User: The target is a helix-turn-helix domain protein from Posidoniimonas corsicana.

Target sequence: MVAPLIALAAAIAPPPIEPPPFNRKSLAERWGVNERTIDAWIASRKIHAVRLGHQVRISYAEVLRAEAEGIATC

Starting nanobody, numbered sequentially along the chain: QVQLVESGGGLVRPGGSLRLSCAASGSTSGIDRMGWYRQAPGKQRELVARITSGGSTEYADSVKGRFTISRDNAKNAVYLQMNSLKPEDTAVYYCNALRRGKEQYLYWGQGTQVTVSS

Backbone model:
């Protein structure tokens, strides 16, 4: 019950603004690291990424999680 | 693990100055690069300044000439001197550290609020 009432209230609010998903280059630029470091973190599963054809995508939600928790925190 | 603790944020009038500090604690061996990012309301987190253990610095264009980053390697501490503050500098400022070694680790602090307003 509560969730539907929250959804009704959200119909009045402006939609959330979310940047496009990150790729290796844009995330490397955001964090100031080499793309090779991003690749290593993806390979070791410190960052979750989805493969879409030849492209690797990292969601904004995952970027926010990594920033909140740090890379390689237990 | 590394913990980063920021301090020095606050409310200041345009043209004023603040000095931010950040100290790293825990497993600090191998910390190379430290720096500051900021996030203003409705904007993405962006680099402000960073400095390597060797003293090499980089600044965002919007803060060049007004902000100065420095560090104390013995304390694993980084500082941001912010002069000539403008309302557009209002943001949460996050300390950041890159620990290098066999593996790379990246850490952020919890943030300190800087508000520049009349």
């Amino acid at each position: 019950m509560v969730a539907p009432l929250i959804a009704l209230a959200a119909a009045i609010a402006p939609p959330p603004i979310e940047p496009p998903p990150f790729n290796r280059k844009s995330l490397a630029e955001r964090w100031g690291v080499n793309e090779r470091t991003i690749d290593a973190w993806i390979a070791s599963r410190k960052i979750h990424a989805v493969r879409l054809g030849h492209q690797v995508r990292i969601s904004y939600a995952e970027v926010l999680r990594a920033e909140a928790e740090g890379i390689a925190t237990c | 693990q590394v913990q980063l603790v920021e301090s020095g944020g606050g409310l200041v009038r345009p043209g004023g100055s603040l000095r931010l500090s950040c100290a790293a604690s825990g497993s600090t061996s191998g910390i190379d690069r430290m720096g500051w990012y900021r996030q203003a309301p409705g904007k993405q987190r962006e680099l402000v300044a960073r400095i390597t253990s060797g003293g090499s610095t980089e600044y965002a264009d919007s803060v060049k000439g007004r902000f100065t980053i420095s560090r104390d390697n013995a304390k694993n501490a980084v500082y941001l001197q912010m002069n000539s503050l403008k309302p557009e500098d209002t943001a949460v400022y996050y300390c950041n550290a890159l620990r290098r070694g066999k593996e790379q680790y990246l850490y952020w602090g919890q943030g300190t609020q800087v508000t520049v307003s009349s």

Reply: All structures and binding effects described here are computed predictions, not measurements.

User: What does the first step, L98Q with Y107I in the binder's CDR3, do?

Reply: Computed binding goes down. Both positions stay peripheral: Q98 brushes target G32 as well as V33, and I107 brushes target G70 as well as I71. Elsewhere, binder Q104 gains a hydrogen bond to target T37, but the binder loses R33's hydrogen bond to the W31 backbone, E103's salt bridge with K46 and L106's packing against I71. Those losses may explain the drop, though neither replacement can be singled out.

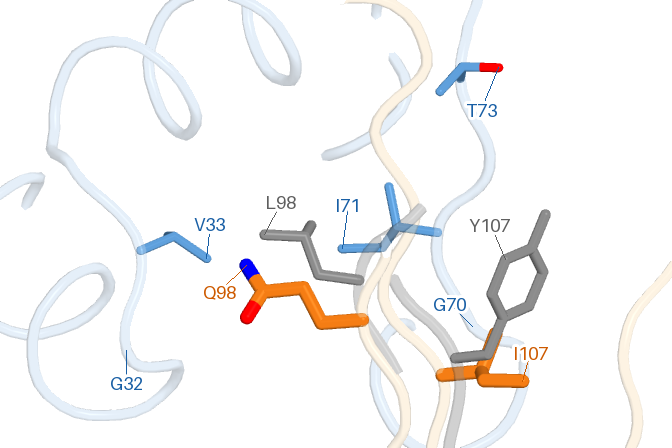
L98Q and Y107I, with old side chains gray, new ones orange, and target G32, V33, G70, I71 and T73 blue. These views use one predicted model apiece and draw its polar contacts as dashes; the discussion ignores those that don't recur across predictions.

User: What about R50Y in CDR2?

Reply: It comes out far behind in the prediction. Binder R50 only grazes target W31 and G32, yet with tyrosine there is no reliable model of the complex. Such light contacts don't explain so large an effect.

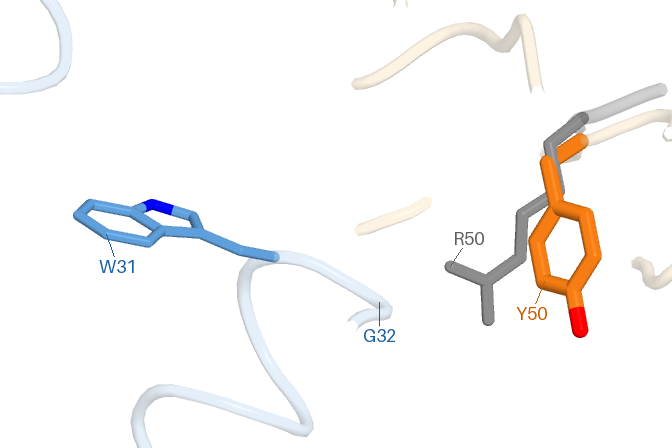
R50Y beside target W31 and G32.

User: And Y107N in CDR3?

Reply: Computed binding goes down sharply. Binder Y107 lightly touches target I71, and the asparagine variant has no dependable placement. The large ring may support the loop's shape in a way a small polar group cannot.

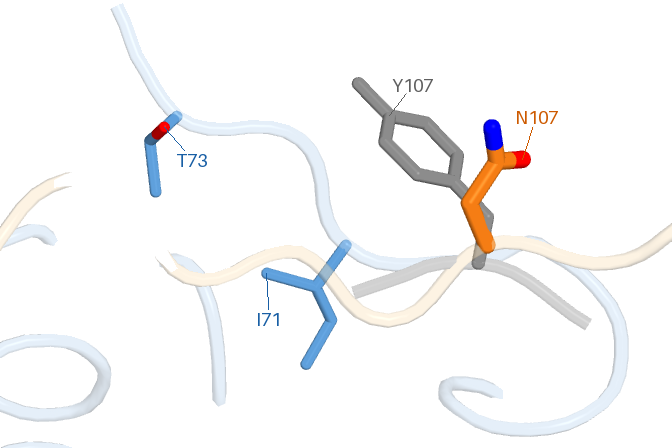
Y107N near target I71 and T73.

User: How does L98G fare?

Reply: This step falls far behind in the prediction. Binder L98 just reaches target V33, and with glycine the docking becomes uncertain. Removing the side chain frees the backbone, which could loosen the base of CDR3.

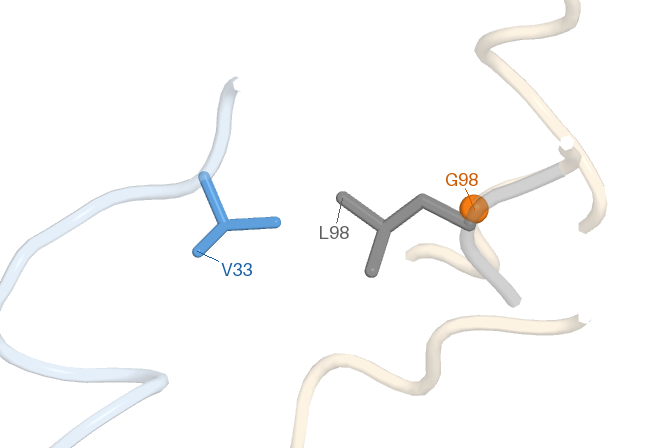
L98G next to target V33.

User: What happens with Y105K, also in CDR3?

Reply: Computed binding goes down. The tyrosine rests against target I71 and A72, whereas lysine keeps only A72. Binder E103 and Q104 gain hydrogen bonds to target S44 and T37, respectively, but these apparently don't make up for the change.

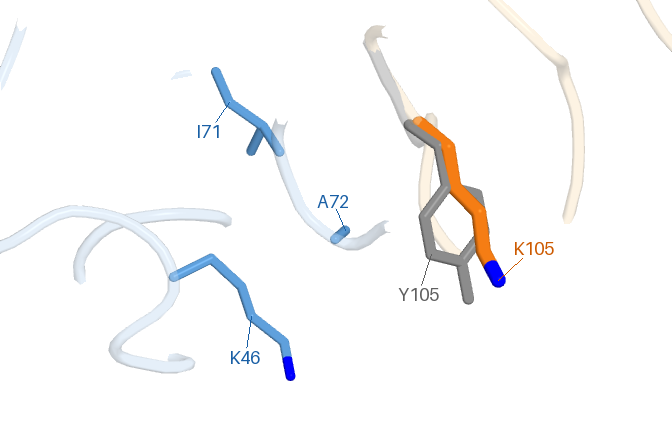
Y105K with target K46, I71 and A72.

User: And Y105R at the same position?

Reply: Arginine comes out far behind in the prediction. Tyrosine's packing against target I71 and A72 gives way to a complex too uncertain to interpret. Since lysine also loses ground, positive charge may be unwelcome here, perhaps because target K46 is nearby.

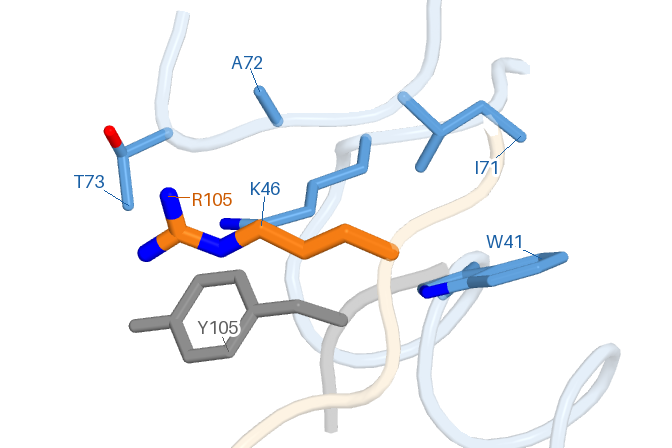
Y105R among target W41, K46, I71, A72 and T73.

User: What does T52S in CDR2 do?

Reply: Computed binding stays about level. Neither threonine nor serine keeps a lasting contact with the target, so the missing methyl group seems unimportant. The replacement is not kept, and the starting design remains the current lead.

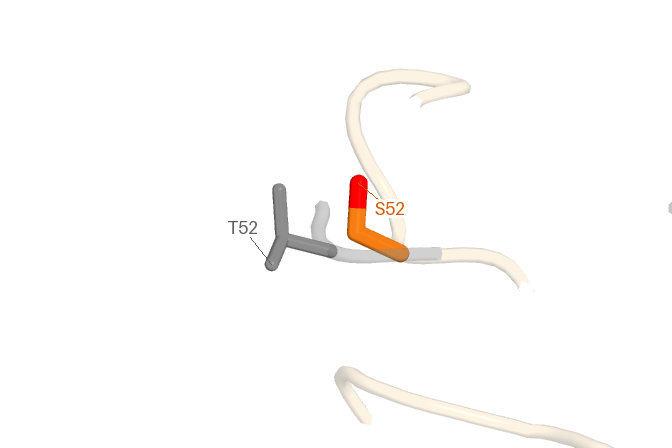
T52S, with no target residue close enough to be drawn.

User: How about R50V together with E103R in CDR3?

Reply: The pair lands far behind in the prediction, with no trustworthy bound arrangement. In the current lead, R50 grazes the target and E103 forms a salt bridge with target K46. Reversing that charge could turn attraction into repulsion, but its effect can't be separated from that of R50V.

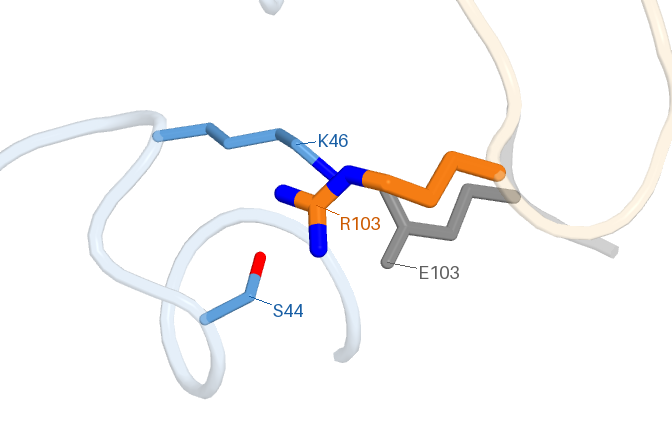
E103R near target S44 and K46, with the variant laid onto the earlier design's pose.

User: What comes of L106P in CDR3?

Reply: Computed binding goes down steeply. Binder L106 nestles against target W31, W41 and I71, and its backbone hydrogen-bonds to that of I71. The proline variant can't be placed reliably. Proline restricts the backbone and lacks an amide hydrogen, so it probably disturbs both the pairing and the packing.

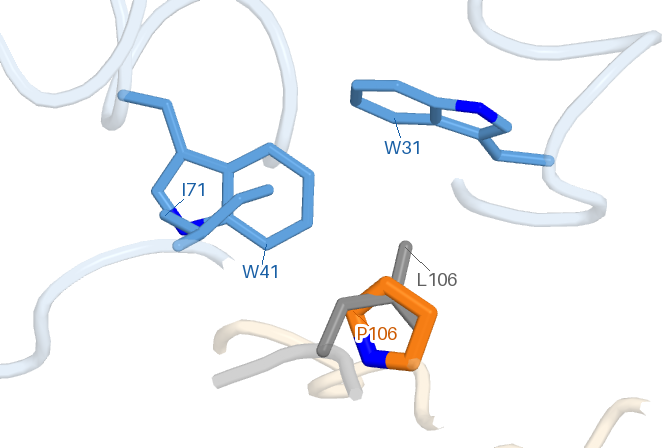
L106P with target W31, W41 and I71.

User: And R50P combined with Y105E?

Reply: This pair comes out ahead in the prediction and becomes the current lead. P50 gives up arginine's faint contacts with target W31 and G32. E105 loses tyrosine's packing against target I71 but keeps A72 and adds T73, hydrogen-bonding to both its backbone and side chain. Binder E103 also settles against T73, and Q104 gains a hydrogen bond to target T37. Glutamate is a good acceptor for threonine's hydroxyl, which may explain the gain, although R50P could contribute too.

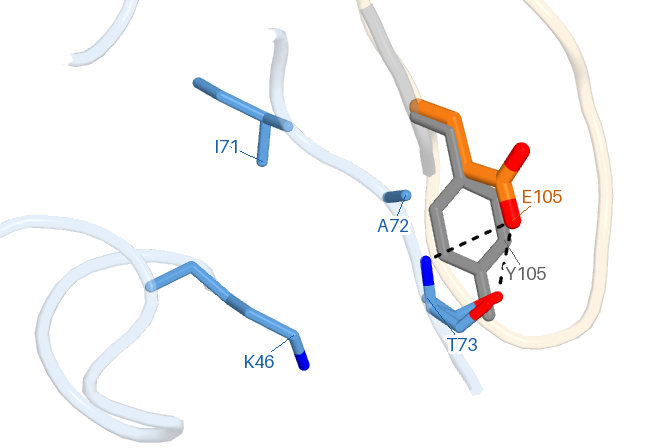
Y105E with target K46, I71, A72 and T73.

User: On that background, what does L106I do?

Reply: Computed binding goes up by a large margin, and I106 joins P50 and E105 in the current lead. On this background, leucine packs against target W31 and W41. Isoleucine keeps both, adds packing against target I71 and preserves the backbone hydrogen bond to it. Binder Y37 also gains packing against target W31, and Q104 against target W41, though Q104 loses its hydrogen bond to T37. Isoleucine branches closer to the backbone and favors extended conformations, so it plausibly fits this hydrophobic patch better while supporting the backbone pairing.

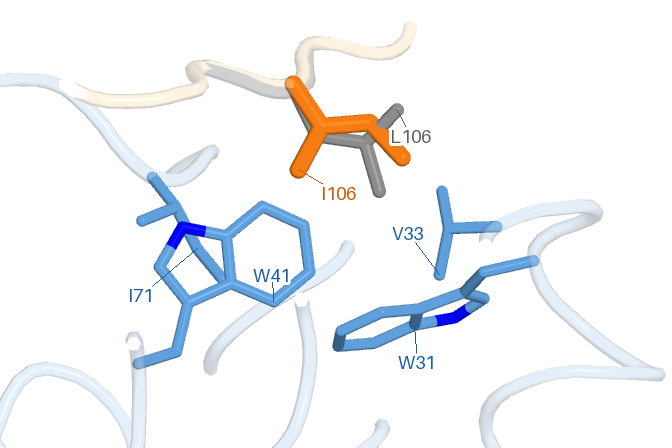
L106I among target W31, V33, W41 and I71.

User: What about L98S with E103P?

Reply: They come out far behind the current lead in the prediction, and the binder sits differently. L98's packing against target V33 disappears with serine. Binder position 103 leaves target T73 and, as proline, lies against W31, V33 and W41. The new arrangement seems a poorer use of that hydrophobic surface, and either replacement could cause the shift.

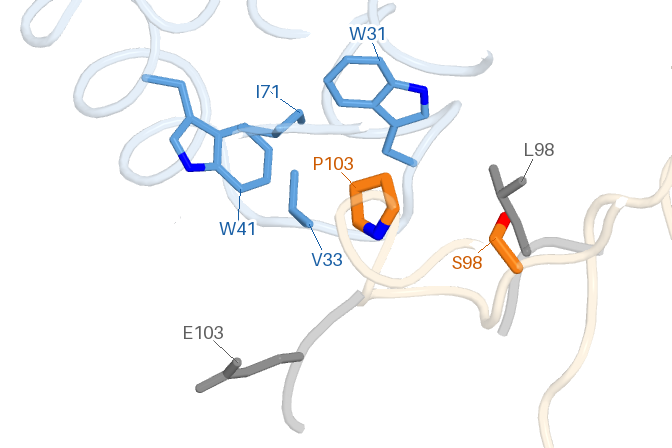
L98S and E103P with target W31, V33, W41 and I71, the old binder laid onto the new pose.

User: How do E105T and Y107L fare together?

Reply: Computed binding goes down heavily, and no convincing complex emerges. In the current lead, E105 hydrogen-bonds to target T73 and Y107 leans on target A72. Threonine may be too short to keep those bonds, and leucine may not substitute for the ring.

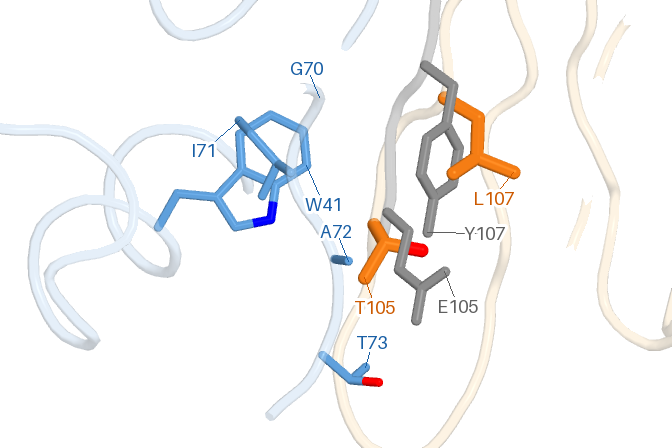
E105T and Y107L near target W41 and G70 through T73.

User: And Y107G alone?

Reply: It ends up far behind in the prediction, with the binder's position unresolved. Glycine removes the ring that lies against target A72 and adds flexibility. Together with Y107N, this suggests that bulk here helps hold CDR3 in shape.

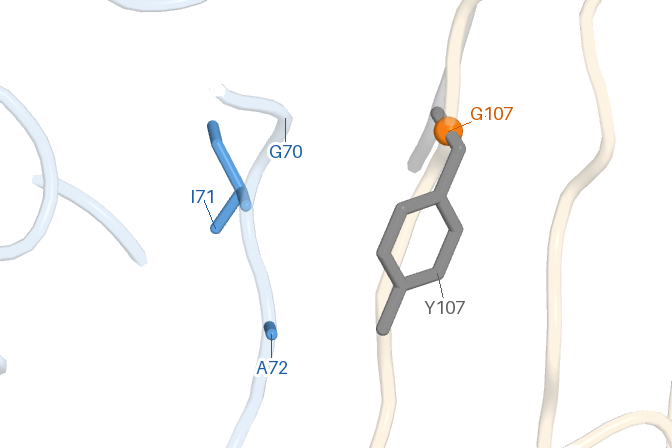
Y107G beside target G70, I71 and A72, with the variant laid onto the earlier design's pose.

User: What happens with L98V plus E105N?

Reply: Computed binding goes a long way down, leaving no dependable view of the new contacts. Both side chains get shorter, so valine might miss target V33, which L98 reaches, and asparagine might miss E105's bonds to target T73. This step doesn't distinguish the two.

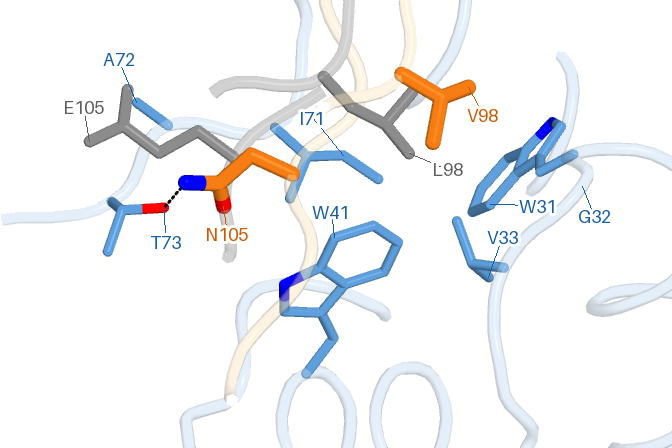
L98V and E105N with target residues including V33, A72 and T73.

User: What about R33H in CDR1 with E103D?

Reply: This variant comes out far behind in the prediction and has no clear docking. In the current lead, R33 hydrogen-bonds to the target's G32 backbone, and E103 rests against target T73. Aspartate keeps the charge, but both replacements shorten the reach, which may matter at either site.

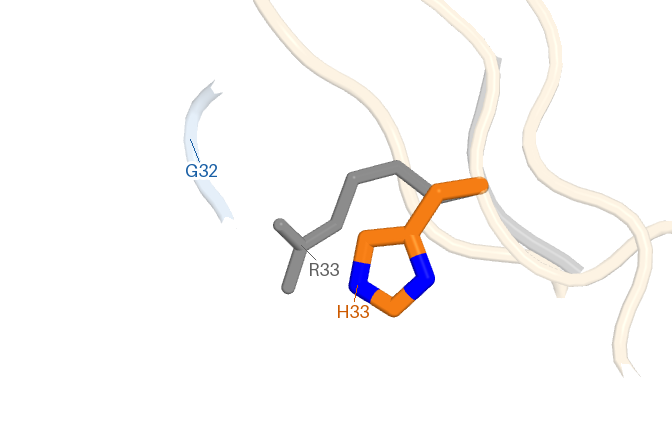
R33H near target G32, with the variant laid onto the earlier design's pose.

User: And E105P with I106L?

Reply: Computed binding goes down greatly, and the bound arrangement is uncertain. Proline cannot reproduce glutamate's side-chain hydrogen bonding to target T73, while leucine undoes the favorable replacement against target W31, W41 and I71. Both probably contribute.

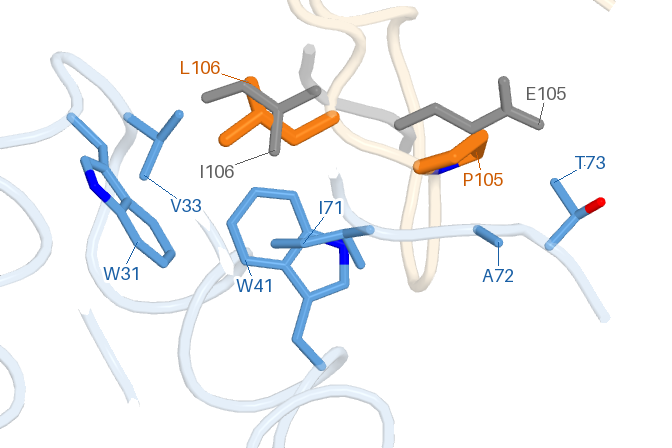
E105P and I106L with target residues including W31, W41, I71 and T73.

User: How does R33H do when paired with I106L?

Reply: The combination is far behind in the prediction. Histidine loses the hydrogen bond to the target's G32 backbone. Leucine keeps isoleucine's partners, target W31, W41 and I71, along with the backbone bond. Binder L98 gains packing against target W41, while Q44 loses it against target P19. The missing G32 bond and a subtler change of fit at 106 are both plausible causes.

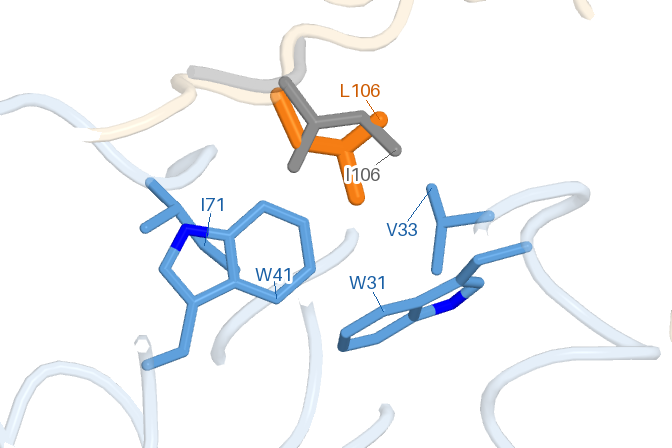
I106L among target W31, V33, W41 and I71.

User: What do I106Y and Y107F do?

Reply: Computed binding goes down sharply, with no credible placement of the binder. Tyrosine may be too bulky for the space I106 fills between target W31, W41 and I71. Phenylalanine retains the ring that meets target A72 but drops the hydroxyl, whose role isn't isolated here.

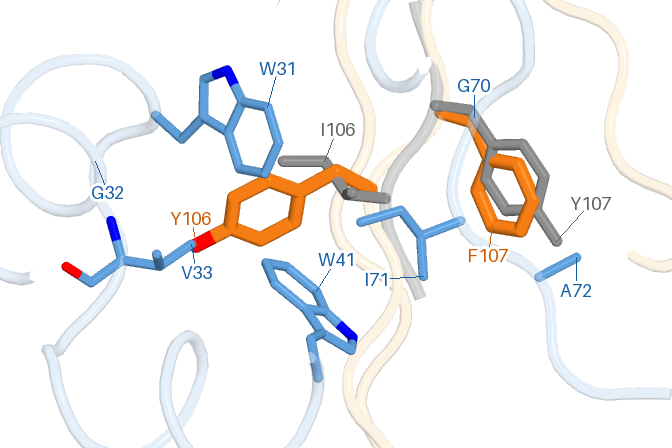
I106Y and Y107F near target W31, W41, I71 and A72, with the variant laid onto the earlier design's pose.

User: Which design is best overall, and what does this target want from a binder?

Reply: The design carrying R50P, Y105E and L106I is best. It comes out far ahead of the start in the prediction, with a confidently modelled interface.

Final sequence: QVQLVESGGGLVRPGGSLRLSCAASGSTSGIDRMGWYRQAPGKQRELVAPITSGGSTEYADSVKGRFTISRDNAKNAVYLQMNSLKPEDTAVYYCNALRRGKEQEIYWGQGTQVTVSS

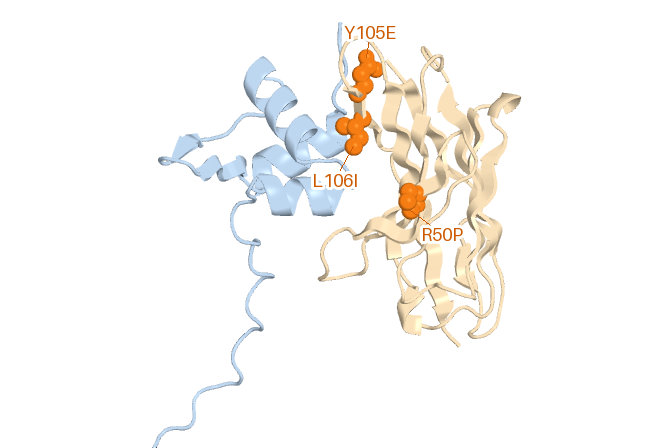
The whole final complex, with the target pale blue, the binder pale orange and side chains that differ from the start as orange spheres.

The predictions favor a hydrophobic center on target W31, W41 and I71. Isoleucine at binder position 106 suits it best among the residues tried, packing against all three while pairing its backbone with I71. Around it, binder Y37 and W108 bring aromatic rings to target W31, and Q104 lies against target T37 and W41.

At the edges, they favor long polar side chains: binder E105, introduced alongside P50, bonds to target T73, and R33 reaches the target's G32 backbone. Binder L98, E103 and Y107 add packing against target V33, T73 and A72, respectively. Framework Q44 hydrogen-bonds to target R30, and R45 forms a salt bridge with target E67, though no step varies either.

In the binder, the predictions argue against positive charge at 105, proline at 106, tyrosine at 50, glycine at 98 and small residues at 107. Shortening R33, replacing E103 or putting an aromatic ring at 106 also looks unfavorable, but that evidence comes only from paired replacements.